Scientist: The target is a DUF1338 family protein from Pseudomonas, possibly just one domain of it. The binder is an 80-residue minibinder.

Target sequence: MNKQDTAFYSLLNEIAQGKSEIKDPAEVDTLERLISFNYAQALADVSHPQLIYSGAQMTPMGRAFLAECKAAEHPVR

Starting design: SKEIELGDSLAFIRRVIVELLIEKKIDRETIKSKLSELDLPDSVKEEIEDIIYENLKKGISVDEIAKKLRKIVIKYYASQ

The predicted pose of the binder on its target:
Amino acid sequence: MNKQDTAFYSLLNEIAQGKSEIKDPAEVDTLERLISFNYAQALADVSHPQLIYSGAQMTPMGRAFLAECKAAEHPVR
Amino acid sequence: SKEIELGDSLAFIRRVIVELLIEKKIDRETIKSKLSELDLPDSVKEEIEDIIYENLKKGISVDEIAKKLRKIVIKYYASQ
């Protein structure tokens, strides 16, 4: 997997495990890309100077991306 | 590929919308300036500017504005 796919995979797994608030700048950048690729959705909180996303959830396309990544790690024999 | 270009463009546009709200600078000159780095034709960028300006003035959410803009950017890349 390339760098972007690795970052997508990592953050989507955290969202799947219950992470819903994203405020670390690197994770915010990754989340915005996930949303733009239609792999995730979340609400931007722009009421403060620090950008925070809340209510992060995977979309069906994000779940499919995760499944593809996991299949590549563990090929069926 | 077109899929990566689409995703990158939409991520850039989302960042523009978020920045406008945080900076409280919702005016056409600022929007046009922030969109200048976007690698899309001027006519497409003008359409994006119009939608951002009109919808932010109405209090429409970042996500709803981004959904409208996705249709426009998809249409452009589909026509290439």

What does the site look like?

Colleague: The target presents a helical stretch with charged Asp29, Glu32 and Arg33, followed by Ile35, Ser36 and Phe37. Nearby strands and loops supply nonpolar Ala42, Leu43, Val46, Pro49 and Leu51. The binder meets this surface mainly with helix 1, plus part of helix 4. All structures and binding effects here come from prediction, with no laboratory measurement behind them.

Scientist: Each step changes the best design so far. Does Glu19Asp/Tyr53Phe/Asp63Asn improve binding over the start?

Colleague: Yes, an improvement is predicted, and all three changes carry forward. Binder positions 19 and 53 make no steady target contact before or after. On helix 4, Asp63 only grazes the target's Ala42 and Leu43, whereas Asn63 hydrogen-bonds to the Ala42 backbone. An amide can donate a hydrogen bond that a carboxylate cannot, a plausible explanation, though this step doesn't isolate it.

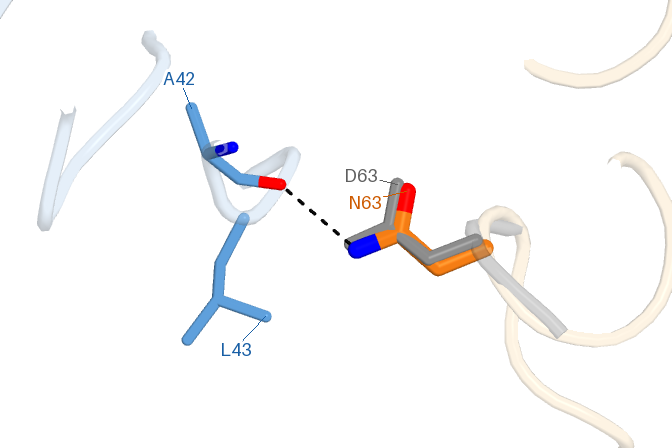
Asp63Asn beside target Ala42 and Leu43, with the old side chain gray, the new one orange and target residues blue. The close-ups each come from a single predicted structure, whose polar contacts are dashed; the text goes by what most predictions agree on, which may be fewer bonds.

Scientist: What's the effect of Arg15Tyr?

Colleague: Negative, and strongly so in the prediction. Arg15, on binder helix 1, forms salt bridges with the target's Asp29 and Glu32. Tyrosine has no positive charge to offer them, which may be why the variant has no reliable docked position.

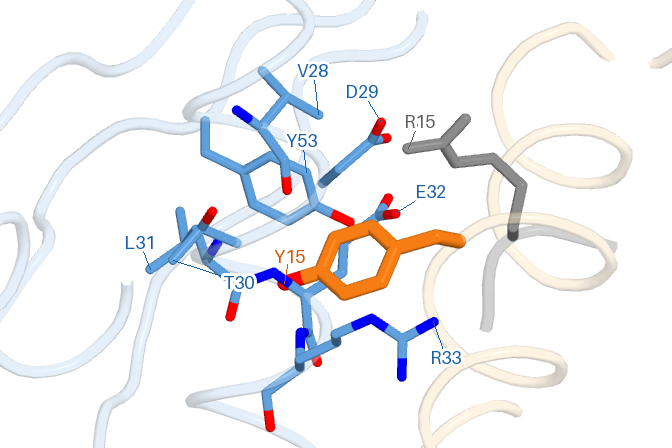
Arg15Tyr laid onto the earlier design's pose, near target Asp29, Glu32 and Arg33.

Scientist: Would you call Ile4Asn enhancing, neutral or detrimental?

Colleague: Enhancing, as modelled, so it stays. Near the start of helix 1, Ile4 brushes the target's Phe37, while Asn4 brushes both Phe37 and the target's Gln4. A polar side chain may suit this edge better, but such light contacts explain little.

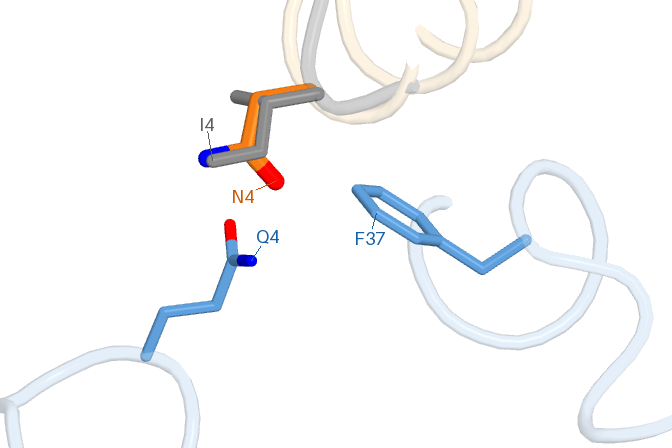
Ile4Asn beside target Gln4 and Phe37.

Scientist: Does Glu37Lys reduce binding?

Colleague: No, predicted binding holds about level, and the change isn't kept. This binder loop position has no steady target contact with either charge.

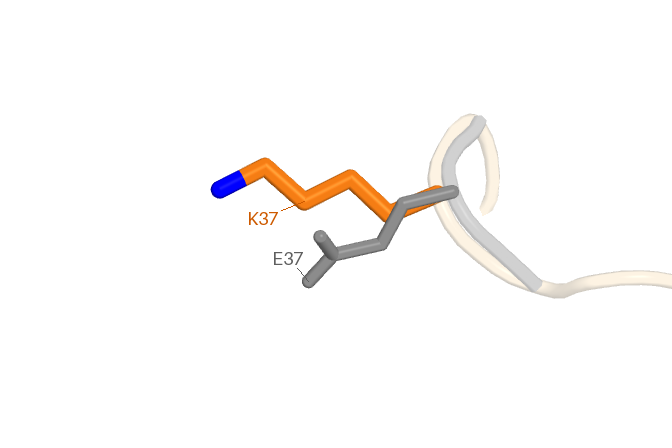
Glu37Lys, with no target residue close enough to draw.

Scientist: Is Ala11His/Arg15Asn/Asn63Leu an improvement?

Colleague: No, a large predicted regression, with no dependable binding arrangement. Binder Ala11 sits against the target's Arg33 and makes a backbone hydrogen bond to Ser36, so histidine may be too bulky there. Asn15 also lacks arginine's charge, and Leu63 lacks the amide that bonds to target Ala42. Any of these could contribute.

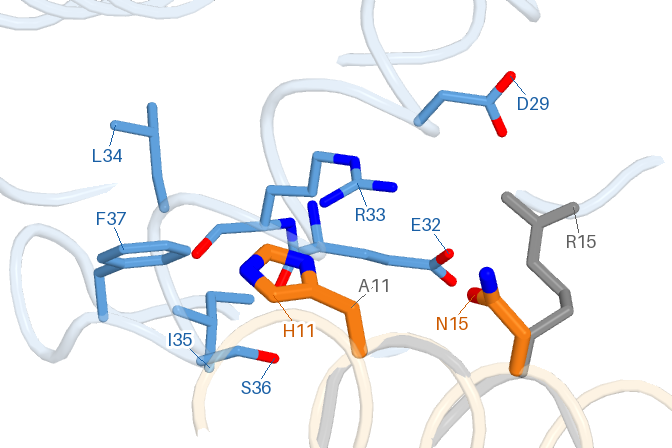
Ala11His/Arg15Asn laid onto the earlier design's pose, near target Asp29, Glu32, Arg33 and Ser36.

Scientist: And the effect of Leu10Lys?

Colleague: Sharply negative, by prediction. Leu10, on helix 1, rests against the target's Ser36, and with lysine the binder can't be placed confidently. A charge may be poorly accommodated there, or leucine may support the binder's own fold. That modest contact doesn't settle it.

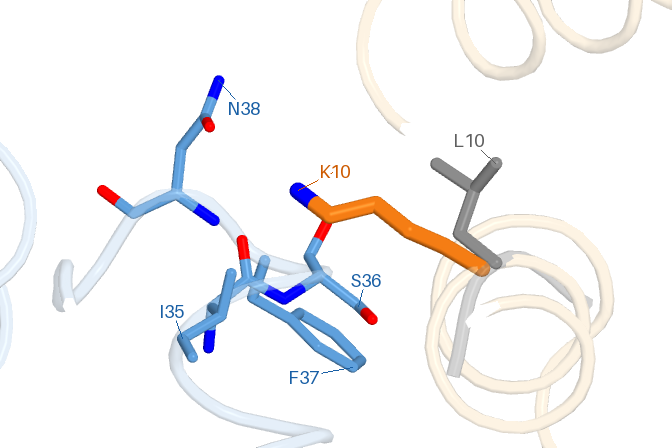
Leu10Lys laid onto the earlier design's pose, near target Ile35, Ser36, Phe37 and Asn38.

Scientist: How would you classify Arg15Phe?

Colleague: Highly detrimental to predicted affinity, and no convincing complex emerges. Like tyrosine, phenylalanine puts an uncharged ring where arginine pairs with the target's Asp29 and Glu32. Bulk apparently cannot replace those salt bridges.

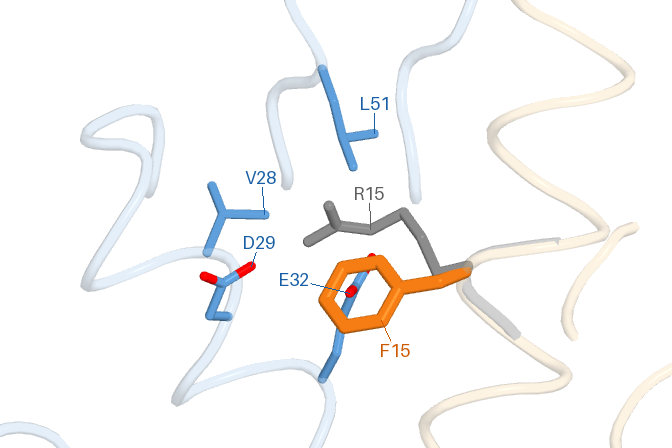
Arg15Phe laid onto the earlier design's pose, near target Val28, Asp29, Glu32 and Leu51.

Scientist: Does Val18Glu weaken binding?

Colleague: Yes, it's predicted to weaken it greatly, leaving the docking uncertain. Val18, on helix 1, nestles against the target's Leu51. Glutamate would bring a charge onto that nonpolar surface, close to the target's acidic Glu32, and both features are probably unfavorable.

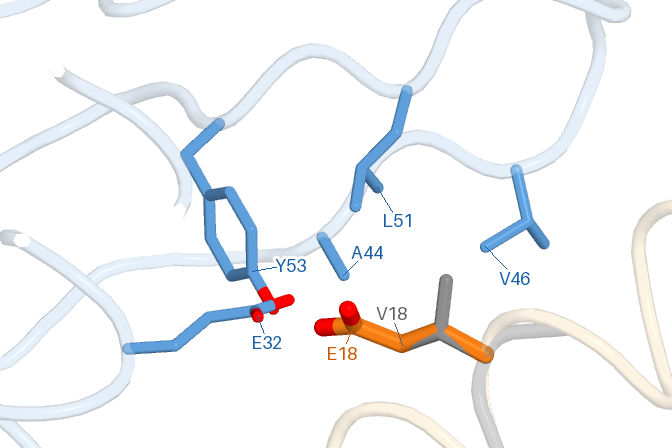
Val18Glu laid onto the earlier design's pose, near target Glu32, Val46 and Leu51.

Scientist: Does Asp8Leu improve binding?

Colleague: Yes, the model predicts an improvement, and this becomes the best design so far. On helix 1, Asp8 forms a salt bridge with the target's Arg33, whereas Leu8 lies against that same residue. Arginine has a hydrocarbon stem, and covering it may be worth more than an ion pair competing with water. Elsewhere, binder Arg15 gains packing against target Glu32, while binder Arg70 loses its hydrogen bond to the Ile35 backbone.

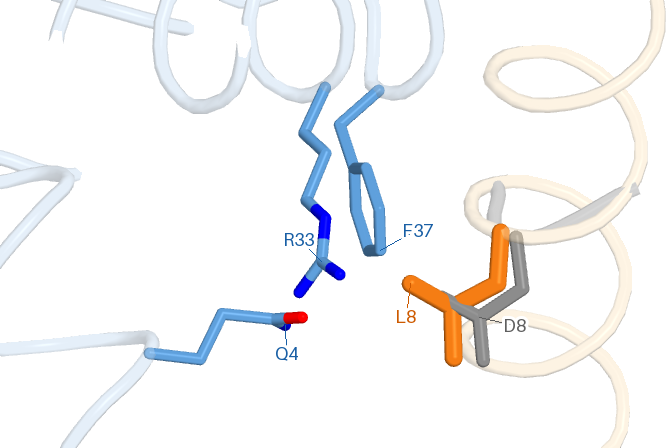
Asp8Leu beside target Gln4, Arg33 and Phe37.

Scientist: What's the effect of Leu10Met/Arg15Lys/Leu21Gly?

Colleague: Strongly negative in the prediction, and the binder sits differently. Position 10 goes from skimming the target's Ser36 to resting on Glu32. Lys15 keeps no steady contact, whereas Arg15 bridges to Asp29 and Glu32 and leans on Leu51. Gly21 gives up leucine's contact with target Val46 and may loosen helix 1. Positive charge at 15 doesn't rescue this combination, but lysine can't be blamed separately.

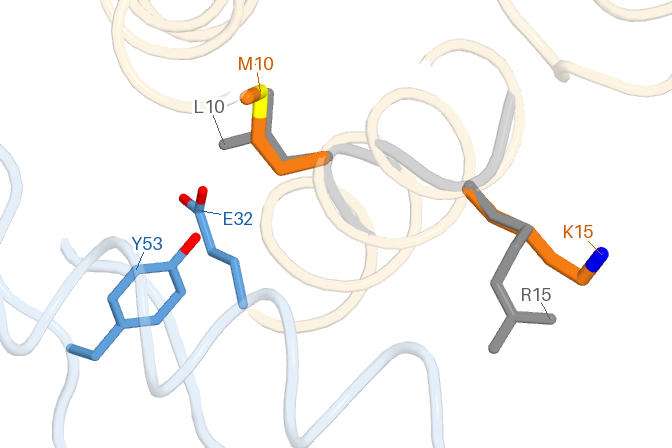
Arg15Lys/Leu10Met, with the old binder laid onto the new pose, near target Glu32 and Tyr53.

Scientist: Is Ala11Ser/Ile22Val/Arg70Ser enhancing, neutral or detrimental?

Colleague: Very detrimental, as computed, with no trustworthy placement. Serine adds polarity where Ala11 meets the target's Arg33. Valine shortens Ile22, which covers the target's Val46, Pro49 and Leu51. And Ser70 is probably too short to reproduce Arg70's hydrogen bonds to target Asn38 and the Ser36 backbone. Their shares can't be separated.

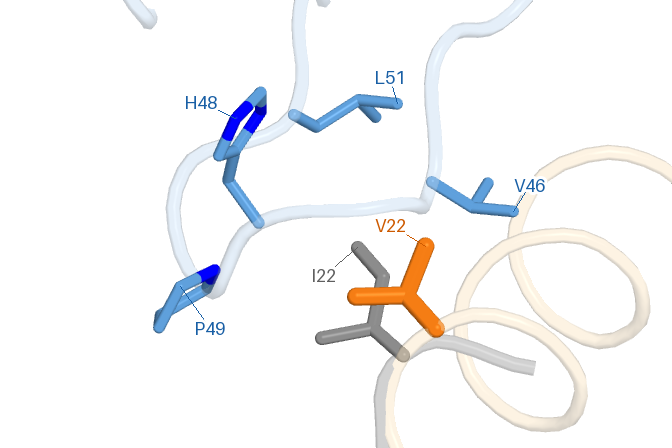
Ile22Val laid onto the earlier design's pose, near target Val46, His48, Pro49 and Leu51.

Scientist: Does Asn63Gln reduce binding?

Colleague: Yes, predicted binding falls. Gln63 loses the hydrogen bond to the target's Ala42 backbone and only grazes Ala42, Leu43 and Ala44. Binder Val18 gains contact with target Val46, without making up the loss. The amide is the same but reaches one carbon farther, so length seems to matter.

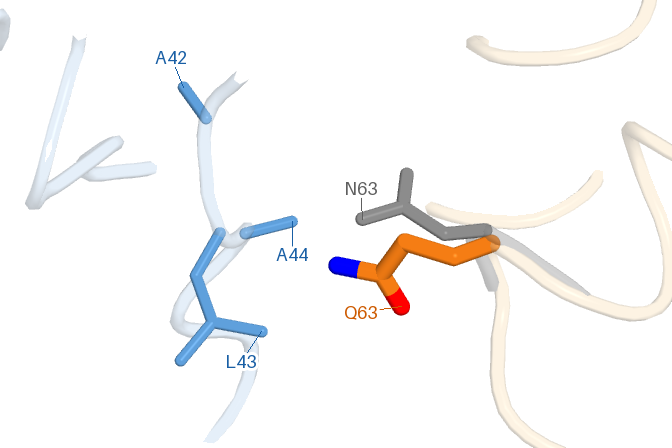
Asn63Gln beside target Ala42, Leu43 and Ala44.

Scientist: Is Leu8Ile/Arg14Ala/Arg15Glu an improvement?

Colleague: No, a severe regression is predicted, and the docking is unresolved. Glu15 would face the target's Asp29 and Glu32 with a like charge. Ala14 removes the long side chain lying against target Glu32 and Ile35, and Ile8 alters the shape that meets Arg33. Repulsion is a likely contributor, though it isn't isolated.

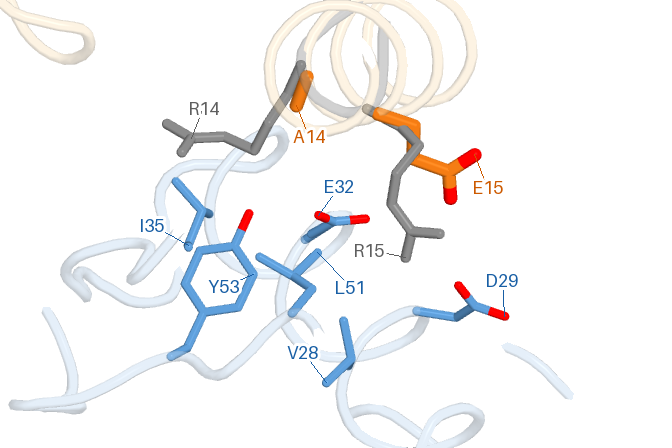
Arg15Glu/Arg14Ala laid onto the earlier design's pose, near target Asp29, Glu32 and Ile35.

Scientist: What does Arg15Leu do to binding?

Colleague: Harm, and a great deal of it, in the model. No reliable complex appears. Leucine could in principle mimic arginine's packing against the target's Glu32 and Leu51, but it cannot form the salt bridges. Nonpolar contact alone seems insufficient here.

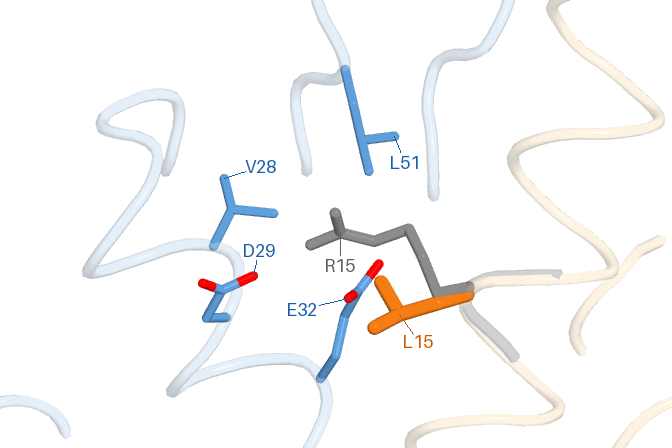
Arg15Leu laid onto the earlier design's pose, near target Val28, Asp29, Glu32 and Leu51.

Scientist: How do you classify Leu8Tyr/Ile22Tyr/Asn63Leu?

Colleague: Strongly detrimental to expected affinity, with no clear docking. Large rings replace Leu8 against the target's Arg33 and Ile22 against Val46, Pro49 and Leu51, and may crowd either spot. Leu63 also lacks the amide that bonds to target Ala42. No single cause can be picked out.

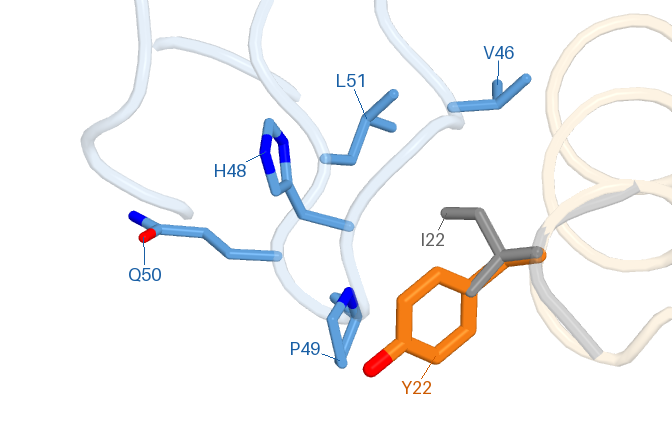
Ile22Tyr laid onto the earlier design's pose, near target Val46, His48, Pro49 and Leu51.

Scientist: Does Arg70Lys reduce binding?

Colleague: Yes, the predicted drop is large. From helix 4, Arg70 hydrogen-bonds to the target's Asn38 and Ser36 backbone, while Lys70 makes no steady contact. Binder Arg15 also loses its salt bridge to Asp29 and its packing on Glu32 and Leu51. The charge is unchanged, so arginine's reach and broad hydrogen-bonding head probably matter, perhaps steadying the whole interface.

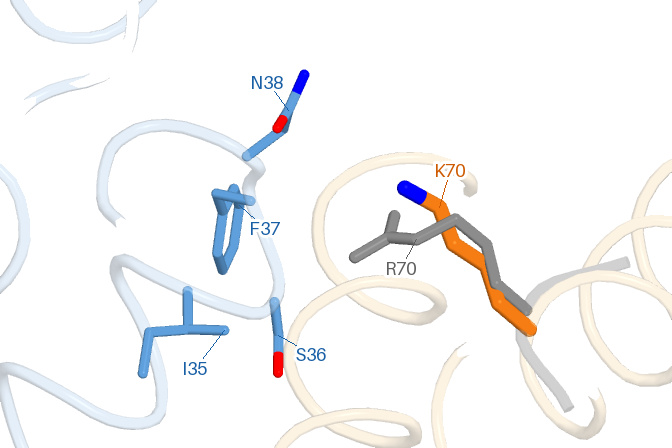
Arg70Lys beside target Ile35, Ser36, Phe37 and Asn38.

Scientist: Does Ile74Gln improve binding?

Colleague: No, predicted binding is about the same, so Ile74 stays. This position is also on helix 4, but neither side chain steadily touches the target.

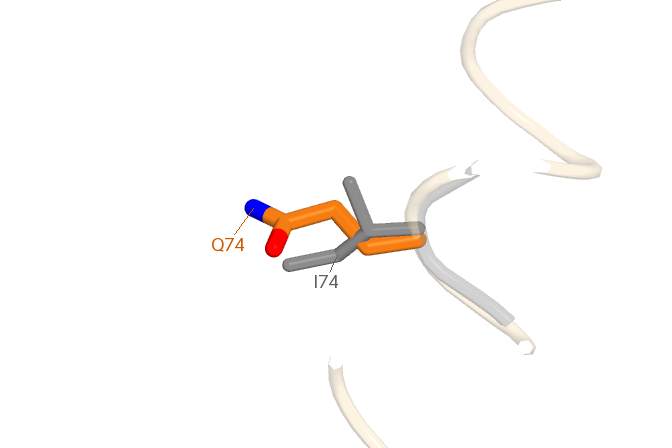
Ile74Gln, with no target residue close enough to draw.

Scientist: What's the effect of Gly7Ser/Leu10His/Ile22Phe?

Colleague: Heavily negative, the model suggests, and it can't place the binder with confidence. Gly7 lightly touches the target's Ser36 and Phe37, and Leu10 skims Ser36, so serine and histidine may fit poorly there. Phe22 may be too large for isoleucine's place against target Val46, Pro49 and Leu51. The cause could be any or all of them.

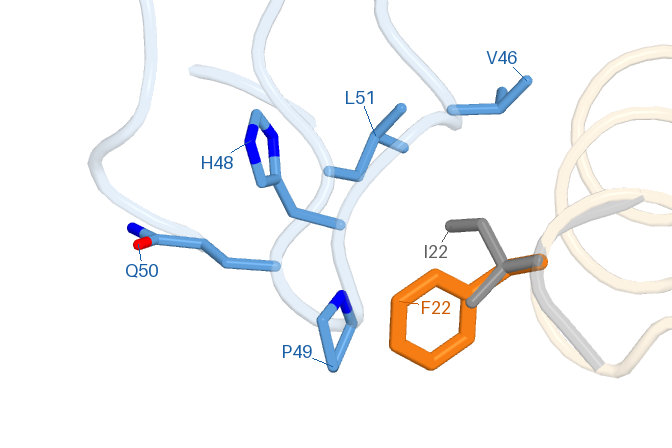
Ile22Phe laid onto the earlier design's pose, near target Val46, His48, Pro49 and Leu51.

Scientist: Is Arg15Ser enhancing, neutral or detrimental?

Colleague: Severely detrimental, by prediction, with no settled binding position. Serine is polar but short and uncharged, so it is unlikely to replace either the salt bridges to target Asp29 and Glu32 or the contact with Leu51. Together with tyrosine, phenylalanine and leucine, it points to a need for reach and positive charge.

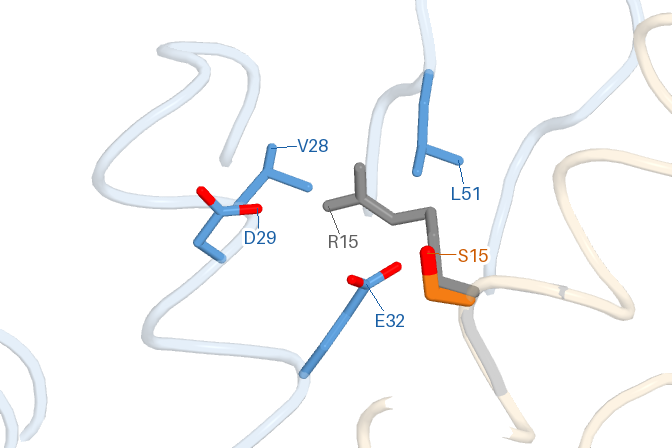
Arg15Ser laid onto the earlier design's pose, near target Val28, Asp29, Glu32 and Leu51.

Scientist: Which design is best overall?

Colleague: The one carrying Ile4Asn/Asp8Leu/Glu19Asp/Tyr53Phe/Asp63Asn. It is predicted to bind far better than the start, with a confidently modelled interface in which binder Asn4 hydrogen-bonds to target Gln4.

Final design: SKENELGLSLAFIRRVIVDLLIEKKIDRETIKSKLSELDLPDSVKEEIEDIIFENLKKGISVNEIAKKLRKIVIKYYASQ

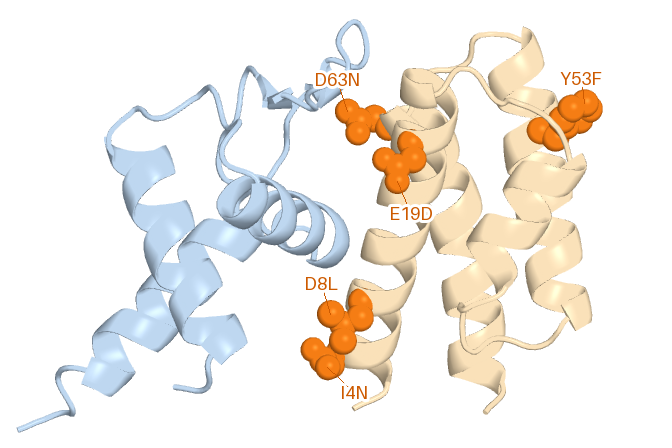
The whole final complex, with the target pale blue, the binder pale orange and side chains that differ from the start as orange spheres.

Scientist: So what does this target want from a binder?

Colleague: The predictions favor arginine at binder position 15, facing target Asp29 and Glu32, and at 70, bonding to Ser36 and Asn38. They favor nonpolar Val18, Leu21 and Ile22 over the target's Val46, Pro49 and Leu51 patch, and leucine over aspartate at 8, against Arg33. Asparagine suits both 4, beside target Gln4, and 63, at the Ala42 backbone. Small Ala11 and long Arg14 also sit in the interface, although the evidence on them, as on 21 and 22, comes only from combined changes.

The predictions argue against uncharged replacements at 15, lysine at 10 or 70, glutamate at 18 and the longer glutamine at 63. Aromatic rings at 22 are suspect too, while the changes at 37 and 74, clear of the target, make little difference.